Nanobody recognition of ribosomal protein uL22

The target is large ribosomal subunit protein uL22 from Clostridium tetani.

Target sequence: MEAKAIAKYVRMSPRKVGVVLDLVRGKDVNEAFAILNYTPREAAVVINKVLKSAVANAENNLELDPSRLYVAEAYACQGPTLKRYQPHAQGRAFRINKRTSHVTLVVKERE

Starting nanobody, numbered sequentially along the chain: EVQLVESGGGVVQPGGSLRLSCAASGFTIGDGWAYWYRQAAGIERELIARISRRGATKYVDSVKGRFTISRDNSENTMYLQMNSLRAEDTGLYYCAKQKLDEGPYYTRYIWGQGTLVTVSS

Folding the sequences together gives this model.
């Protein structure tokens, strides 16, 4: 049995999020939370929230024990690219393309 | 302040029984999984029993059939009934609760201070 949580439209590229996801993939959830707490990246905050949701889904919906969960899958998919214009000090506007991601975490009990 | 307080430990002969209590304050013991651990001298803490929010119970093989975990939500207290005690059950018994707080990144276990169980003739 497994539980999933997804954060959609995260305003971060999949590559940036993926670097932090790699740190927690395969870890016990308590170790994963500790890693995220000590990771000084904006992505760690988002991933922490998704992991909390996945663990809550596991406990509330499937009655799984959080103390025995591990991160079975961790990945980011490309979401829409956001288009923005930013003023420049010389009066010119620049177009800024901001990538987004859909972040997925799956937790399972260890056998 | 959140707190777990164990009681009911003591000295008992092999084959005897004890009932341990774990009183929770500052939070609800029944809002998720709760645990009993034990620690013999020189050994790491060992999970021995756990109970879910809905009352499902699980045990390690060494205590199955002899120990029973239970919970009284009206008293905010968890119990461990220990029967057919053996010398190898001697140790410090802790209750624990894992709580996912709304803190920055992760939750921690809440631990009691432990209650000593000695099984000897």
């Amino acid at each position: 049995m497994e539980a999933k949580a997804i954060a959609k439209y995260v305003r971060m590229s999949p590559r940036k999020v993926g670097v932090v996801l790699d740190l927690v993939r395969g870890k016990d959830v308590n170790e994963a939370f500790a890693i995220l707490n000590y990771t000084p990246r904006e992505a760690a905050v988002v991933i922490n929230k998704v992991l909390k949701s996945a663990v809550a889904n596991a406990e509330n919906n499937l009655e799984l024990d959080p103390s025995r969960l591990y991160v079975a899958e961790a990945y980011a998919c490309q979401g829409p690219t956001l288009k923005r214009y930013q003023p420049h000090a010389q009066g010119r506007a620049f177009r800024i393309n901001k990538r987004t991601s859909h972040v997925t975490l799956v937790v399972k009990e260890r056998e | 302040e959140v707190q777990l307080v164990e009681s009911g430990g003591g000295v008992v002969q092999p084959g005897g029984s004890l009932r341990l209590s774990c009183a929770a304050s500052g939070f609800t013991i029944g809002d998720g999984w709760a645990y009993w651990y034990r620690q013999a001298a020189g050994i790491e803490r060992e999970l021995i029993a756990r109970i879910s929010r809905r009352g499902a119970t699980k045990y390690v093989d060494s205590v199955k059939g002899r120990f029973t975990i239970s919970r009284d939500n009206s008293e905010n207290t968890m119990y461990l009934q220990m029967n057919s005690l053996r010398a190898e059950d001697t140790g410090l018994y802790y209750c624990a609760k894992q709580k996912l707080d709304e803190g920055p990144y992760y939750t921690r276990y809440i631990w009691g201070q432990g209650t000593l169980v000695t099984v000897s003739s």

Every structure and every verdict on binding here comes from computation, and none from experiment.

1. The starting nanobody is the first template, the design on which substitutions are made and against which they are judged. It has no reliable placement on the target, so its residues have no assignable contacts. Trp33Tyr, which shrinks an aromatic side chain in CDR1, is predicted to weaken binding. The candidate cannot be placed either, leaving no contacts to explain the loss.

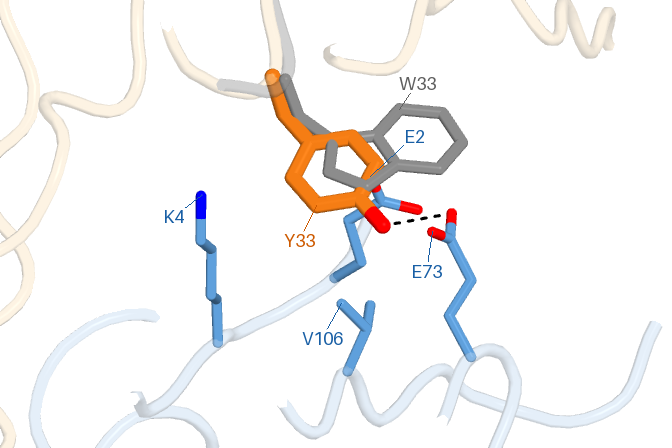
Trp33Tyr with target Glu2, Lys4, Glu73 and Val106, the old binder laid onto the new pose (old side chain gray, new one orange, target residues blue). Only one of the repeated predictions is pictured each time, with dashes for its possible hydrogen bonds; the text goes by what most predictions agree on, which may be fewer bonds.

2. Trp33Arg + Tyr35Thr + Glu102Arg removes two aromatic rings from CDR1 and reverses a charge in CDR3, all at positions with unknown partners. The candidate scores below the template. Its position on the target remains uncertain, so the lost rings and the added positive charge are both possible causes.

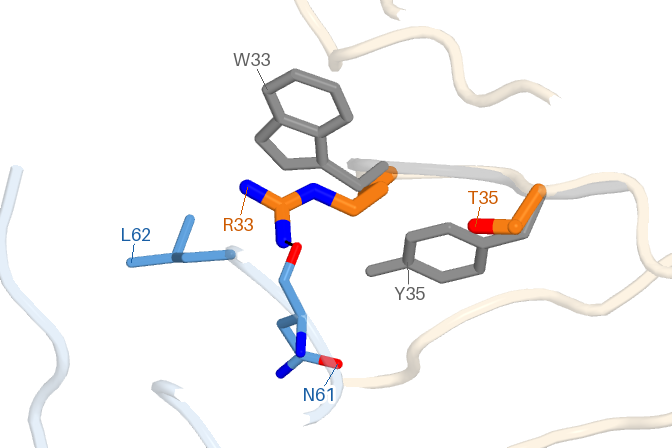
Trp33Arg + Tyr35Thr with target Asn61 and Leu62, the old binder overlaid on the new pose.

3. Trp33Ala + Tyr35Asn + Pro104Tyr trims the same CDR1 positions and puts an aromatic ring in CDR3, again with no established contacts to start from. The combination is expected to hurt. No dependable complex emerges, and the structural reason stays open.

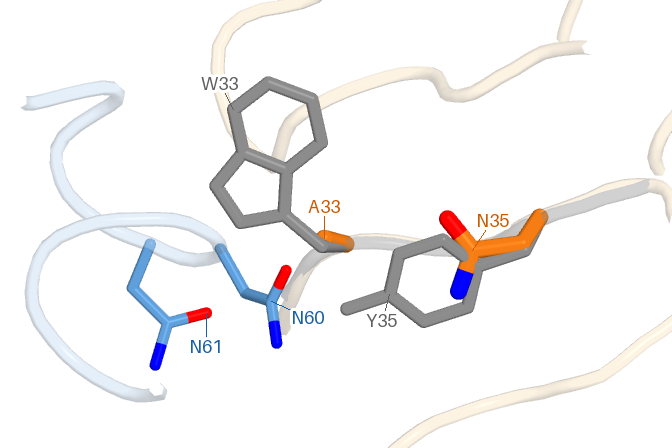
Trp33Ala + Tyr35Asn, overlaid on the new pose, with target Asn60 and Asn61.

4. Trp33Asn + Pro104Thr + Tyr106Phe, made on the same unplaced template, exchanges the CDR1 indole for a small amide and removes a proline and a phenolic hydroxyl from CDR3. This candidate is predicted to bind worse, and its placement is also unresolved. Every candidate so far has given up the binder's Trp33, which suggests a shared cost.

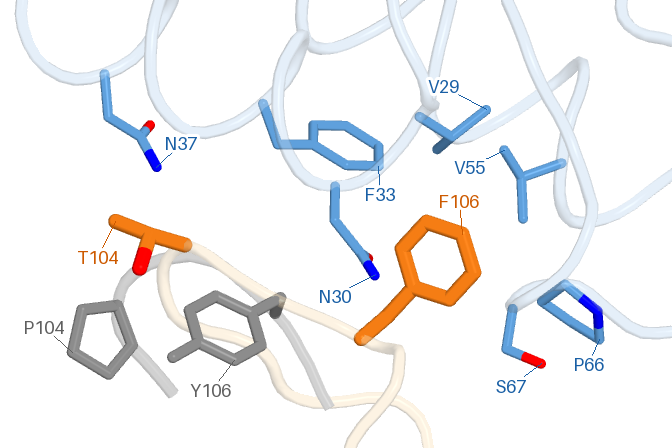
Tyr106Phe + Pro104Thr, overlaid on the new pose, with target residues including Val29, Asn30, Phe33 and Asn37.

5. Leu100Gly + Tyr106Phe + Tyr109Pro alters three CDR3 residues with no defined partners. The candidate scores above the template and replaces it. A credible complex now appears, in which the binder's Phe106 rests against the target's helical Phe33 and Asn37. The new Gly100 and Pro109 make no lasting contact, but glycine frees a backbone and proline restricts it, so they may reshape the loop. No single substitution can take the credit.

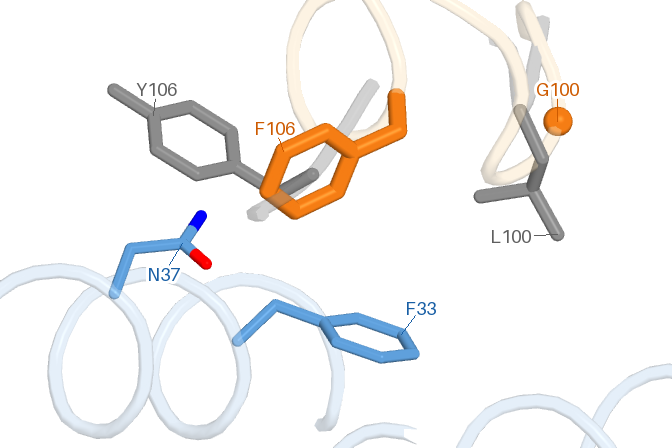
Tyr106Phe + Leu100Gly, overlaid on the new pose, with target Phe33 and Asn37.

6. Trp33Lys + Arg50Glu + Arg54Lys changes CDR1 and CDR2. In the template, Trp33 lies against target Glu59, Leu64, Asp65 and Pro66 and hydrogen-bonds to the Leu64 backbone. Arg50 forms a salt bridge with target Asp65, close to the like-charged Arg68, while Arg54 meets target Glu63 and bonds to the Asn60 backbone. The candidate is expected to be a much weaker binder. Its placement becomes uncertain, plausibly because the broad indole is gone and an acid would now face the target's Asp65.

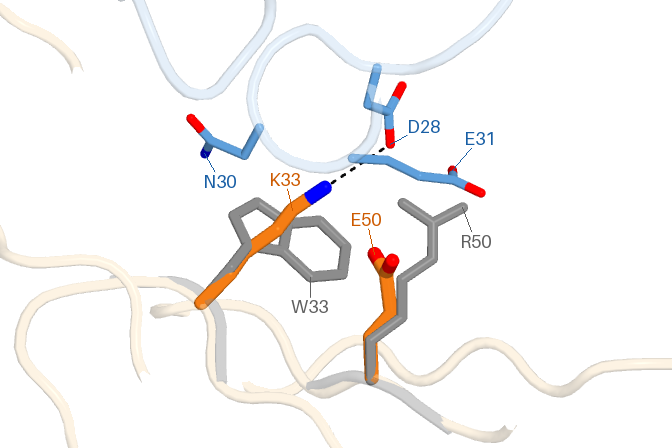
Trp33Lys + Arg50Glu, overlaid on the new pose, with target Asp28, Asn30 and Glu31.

7. Thr107Phe enlarges a CDR3 residue that only grazes target Asn30 and Phe33. Predicted binding is essentially unchanged, and the template stays. The new ring contacts target Asn30, Phe33 and Ala34, its backbone bonds to Asn30, and binder Lys58 gains a salt bridge with target Glu109. However, the binder's Phe106 leaves target Phe33 and Asn37 for Val29 and Asn30. The neighboring rings may be trading surface, so that gains and losses cancel.

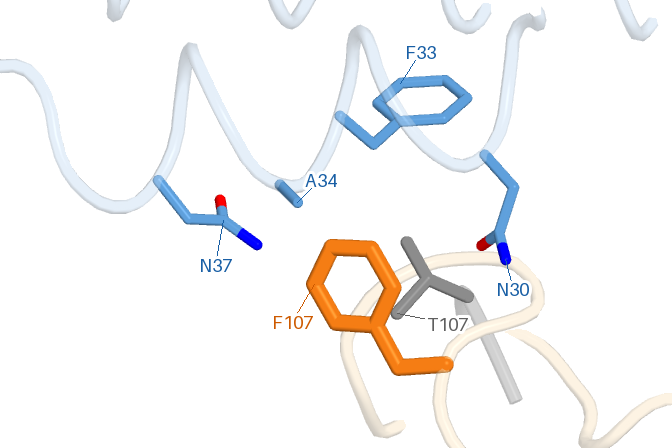
Thr107Phe with target Asn30, Phe33, Ala34 and Asn37.

8. Arg50Tyr + Asp101Gln + Phe106His replaces the arginine paired with target Asp65, a CDR3 aspartate that brushes target Lys52, and the ring lying on target Phe33 and Asn37. Binding is predicted to weaken sharply. The complex is no longer well defined. Removing a salt bridge while making a packing ring more polar could loosen separate parts of the interface at once.

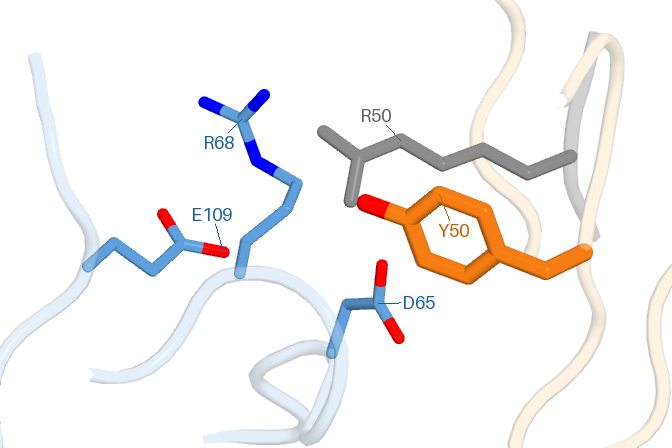
Arg50Tyr with target Asp65, Arg68 and Glu109.

9. Ala56Val + Gly103Val + Phe106Tyr adds bulk at each position. Ala56 in CDR2 just reaches target Glu63, Gly103 has no regular partner, and Phe106 sits on target Phe33 and Asn37. The candidate scores below the template and cannot be placed with confidence. A branched valine may restrict CDR3, or the restored hydroxyl may fit poorly against the helix, but no contacts are available to decide.

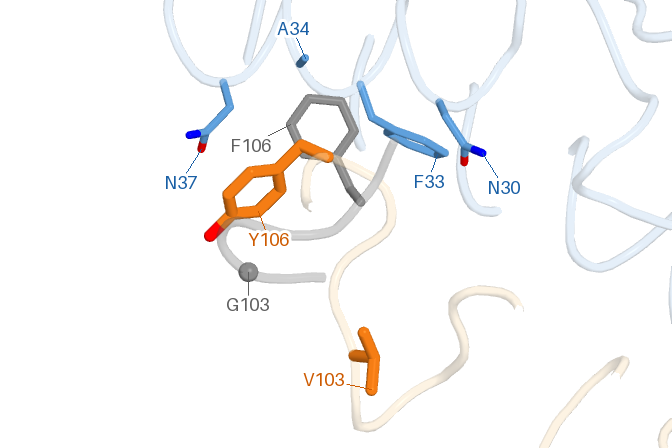
Phe106Tyr + Gly103Val, overlaid on the new pose, with target Asn30, Phe33, Ala34 and Asn37.

10. Gly32Asn + Trp33Val + Gln98Asn changes the tryptophan covering target Glu59 and the Leu64 to Pro66 loop. Of the other binder residues, Gly32 skims target Glu59, and Gln98 in CDR3 skims target Asn30 and Ser67. The set is expected to hurt badly, and no reliable arrangement survives. Valine, although hydrophobic, has neither the reach nor the hydrogen-bond donor of an indole, which probably contributes.

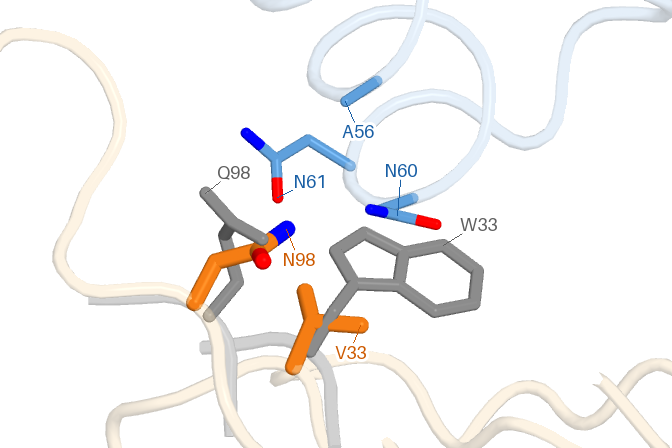
Trp33Val + Gln98Asn, overlaid on the new pose, with target Ala56, Asn60 and Asn61.

11. Trp33Pro + Gly55Arg + Asp101Leu replaces that same loop-covering tryptophan, a CDR2 glycine without a persistent contact, and the aspartate near target Lys52. The candidate is predicted to bind far worse. Its contacts cannot be assigned. Proline offers little surface and could distort CDR1, although the other substitutions may share the blame.

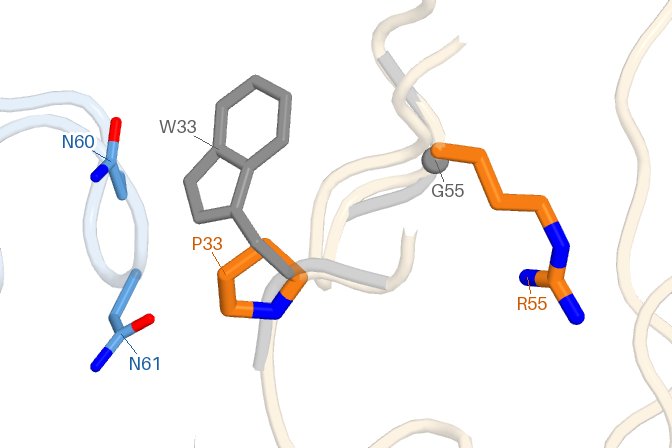
Trp33Pro + Gly55Arg, overlaid on the new pose, with target Asn60 and Asn61.

12. Trp33Glu + Gly55His + Gln98Ser puts an acid in place of the indole on the target loop, enlarges the unengaged Gly55, and shortens the glutamine near target Asn30 and Ser67. It scores far below the template, with no trustworthy placement. Besides the lost packing, repulsion from the target's Glu59, Glu63 and Asp65 is a plausible cause.

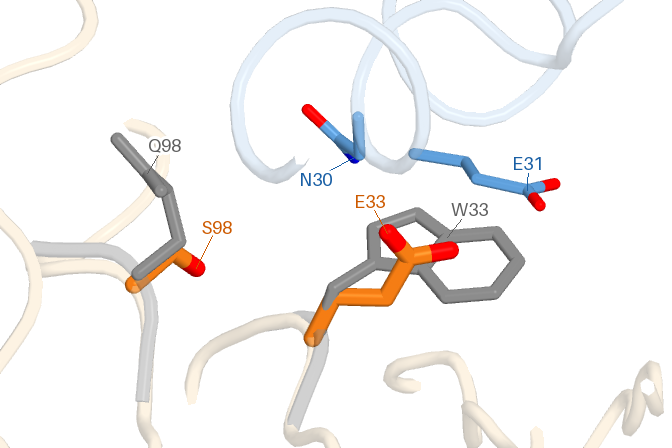
Trp33Glu + Gln98Ser, overlaid on the new pose, with target Asn30 and Glu31.

13. Ala56Leu + Gln98Leu + Thr107Phe makes three marginal positions more hydrophobic. Ala56 lightly touches target Glu63, Gln98 target Asn30 and Ser67, and Thr107 target Asn30 and Phe33. The combination is predicted to strengthen binding and becomes the template. Leu56 now packs against target Glu63, and Leu98 against target Ser67. Phe107 settles among target Val29, Asn30, Val55 and Pro66, with a backbone hydrogen bond to Asn30, while binder Phe106 exchanges target Asn37 for Lys52. Fuller packing is the likely benefit. Because Thr107Phe alone is neutral, the gain seems to need at least one of the leucines.

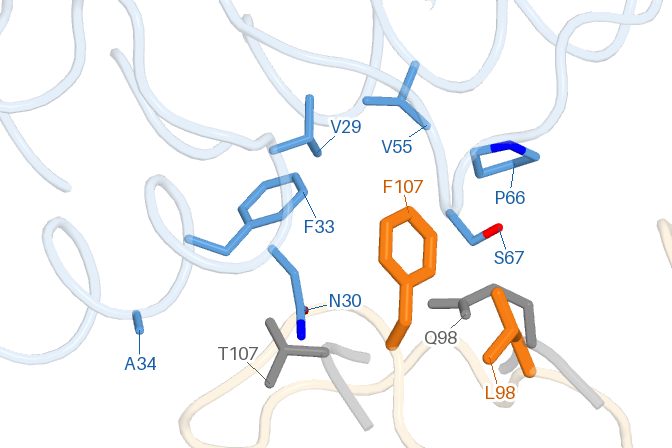
Thr107Phe + Gln98Leu with target residues including Val29, Asn30, Val55, Pro66 and Ser67.

14. Gly32Ser + Pro104Thr + Pro109His changes the glycine bordering target Glu59 and two CDR3 prolines. Pro104 leans on target Tyr38 and shares a backbone-to-backbone hydrogen bond with Ala34, whereas Pro109 has no stable partner. The candidate is expected to be a stronger binder, and all three substitutions carry forward. Ser32 still only brushes target Glu59, Thr104 grazes target Phe33 and Asn37, and His109 stays unengaged. Binder Ser52 gains contact with target Glu63, and Phe107 loses target Val55. These contacts do not explain the gain, which might reflect a more relaxed loop.

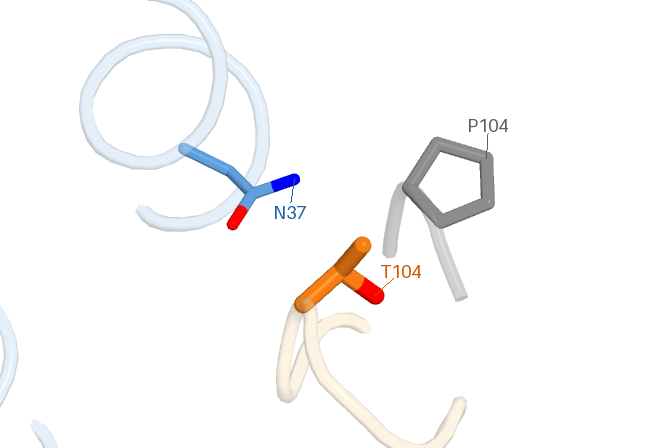
Pro104Thr, overlaid on the new pose, with target Asn37.

15. Trp33Arg + Thr104Tyr + Phe106Val replaces the indole on the target loop, the threonine skirting target Phe33 and Asn37, and the ring that now covers target Asn30, Phe33 and Ala34. Together they are expected to hurt. Arg33 forms a salt bridge with target Glu63, bonds to the Glu63 and Leu64 backbones and keeps contact with Asp65 and Pro66. Tyr104 remains peripheral, Val106 retains only target Asn30, and binder Arg50 and Leu56 lose packing. The added polar bonds apparently do not repay the surface given up.

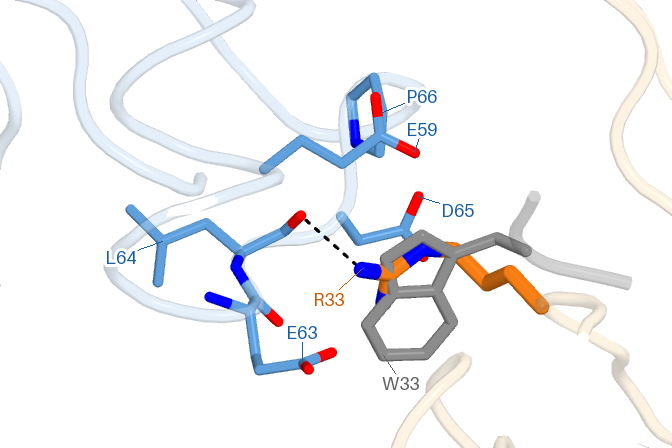
Trp33Arg with target Glu59, Glu63, Leu64, Asp65 and Pro66.

16. Arg50Lys keeps the charge of a residue that forms salt bridges with target Asp65 and Glu109 while pressing against the positive Arg68. The candidate scores about level with the template and is not adopted. Lys50 keeps the Asp65 bridge but gives up both the Glu109 attraction and the close approach to Arg68, and several hydrogen bonds rearrange elsewhere. These effects may offset each other, suggesting that a positive charge facing target Asp65 is the main requirement.

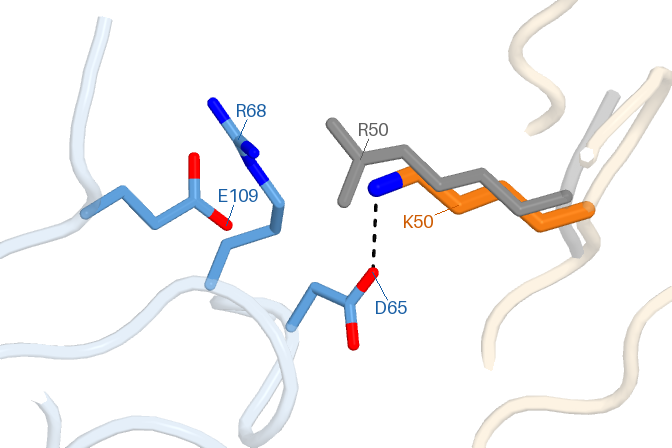
Arg50Lys with target Asp65, Arg68 and Glu109.

17. Trp33Leu changes only the residue that spans target Glu59, Leu64, Asp65 and Pro66 and bonds to the Leu64 backbone. The candidate is predicted to bind worse. Leucine reaches just Asp65, and its side chain cannot donate a hydrogen bond. Binder Tyr35 and Arg54 also lose their bonds to target Ser67 and Asn60, respectively. Hydrophobicity alone seems insufficient here, and the indole may also help position its neighbors.

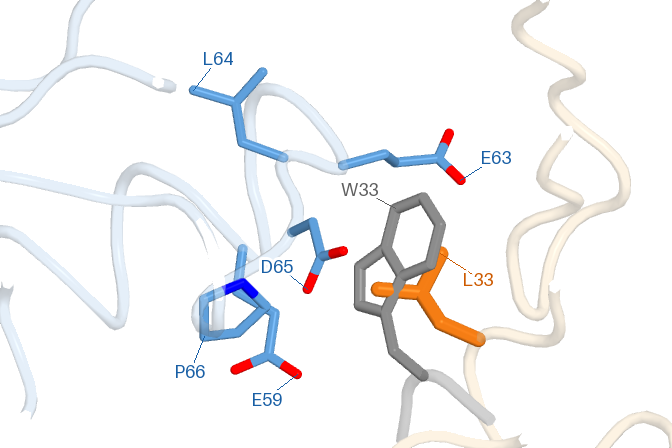
Trp33Leu with target Glu59, Glu63, Leu64, Asp65 and Pro66.

18. Gly103His gives a side chain to a CDR3 position that scarcely meets target Asn37. The candidate is expected to be a much stronger binder and becomes the template. His103 itself makes only a glancing contact with target Asn48. Elsewhere in the binder, Trp33 gains target Glu63, Tyr105 gains target Asn48, and Phe107 trades target Pro66 for Phe33. Direct contact cannot account for so large an effect, so histidine may favor a loop shape that presents the nearby rings better.

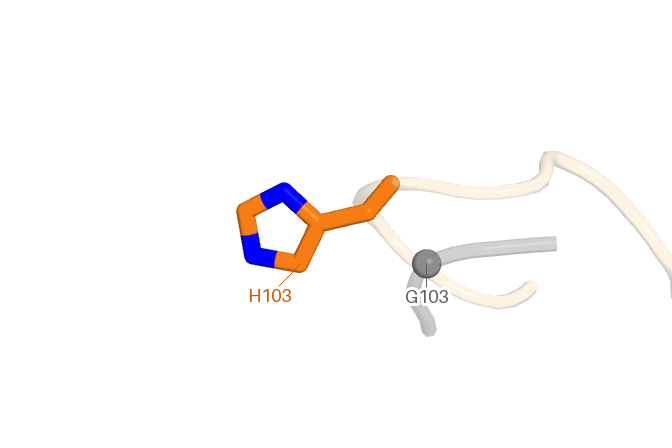
Gly103His, with no target residue near enough to be drawn.

19. Arg54Ser + Leu56Asn + Thr104Asn installs small polar side chains. Arg54 and Leu56 both lie against target Glu63, and Arg54 also bonds to the target's Asn60 backbone. Thr104 now rests on target Asn37 and bonds to it through its own backbone. The candidate scores far below the template. Ser54 and Asn56 both hydrogen-bond to Glu63, and Asn104 preserves the Asn37 contacts. However, binder Trp33 slips off target Glu59 and Pro66, and Arg50 loses its bridge to target Glu109. New hydrogen bonds, which must compete with water, are probably a poor exchange for the lost packing.

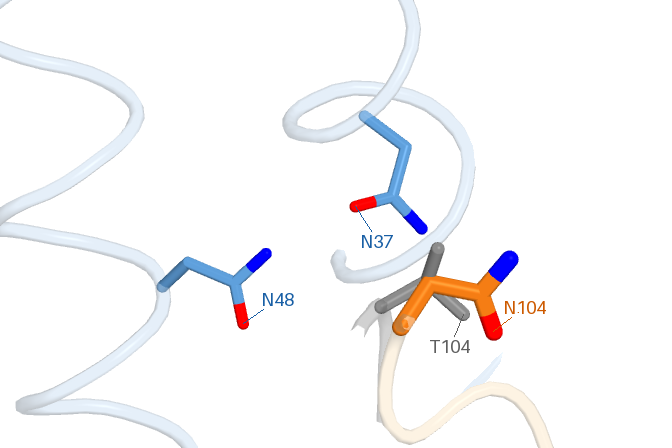
Thr104Asn with target Asn37 and Asn48.

The best design overall is candidate 18, which has a confidently modelled interface and is predicted to bind far better than the starting nanobody. It carries Gly32Ser + Ala56Leu + Gln98Leu + Leu100Gly + Gly103His + Pro104Thr + Tyr106Phe + Thr107Phe + Tyr109His.

Final sequence: EVQLVESGGGVVQPGGSLRLSCAASGFTIGDSWAYWYRQAAGIERELIARISRRGLTKYVDSVKGRFTISRDNSENTMYLQMNSLRAEDTGLYYCAKLKGDEHTYFFRHIWGQGTLVTVSS

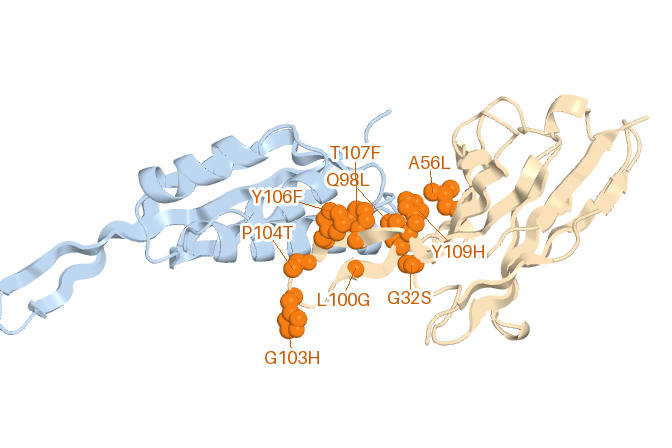
The whole final complex, with the target pale blue, the binder pale orange and the side chains that differ from the start as orange spheres.

The predictions favor a binder that engages both the target's acidic stretch from Glu59 to Pro66 and the helices beside it. On the acidic stretch they favor tryptophan at binder position 33, for its broad face and its hydrogen bond to the target's Leu64 backbone. Position 50 suits a positive side chain, arginine or lysine, opposite target Asp65, which binder Tyr35 also hydrogen-bonds. Around target Glu63, the preferred arrangement is packing from binder Arg54 and Leu56 with a hydrogen bond from Ser52.

On the helices, the predictions favor an aromatic run in CDR3. Binder Tyr105 covers target Phe33, Asn48, Lys49 and Lys52, Phe106 meets target Asn30 and Ala34, and Phe107 lies on target Val29, Asn30, Phe33 and Ser67. Leu98 against target Ser67 and Thr104 against target Asn37 complete the surface. Histidine is strongly favored at binder position 103, probably for an indirect effect on the loop.

The predictions disfavor replacing the binder's Trp33, since every candidate that does so scores below its template. They also disfavor removing the charge at position 50, exchanging Phe106 for a smaller or more polar residue, and putting small polar residues at 54 and 56, although that evidence comes only from combined substitutions. On this surface, extra hydrogen bonds or salt bridges are not expected to help when they come at the cost of broad packing.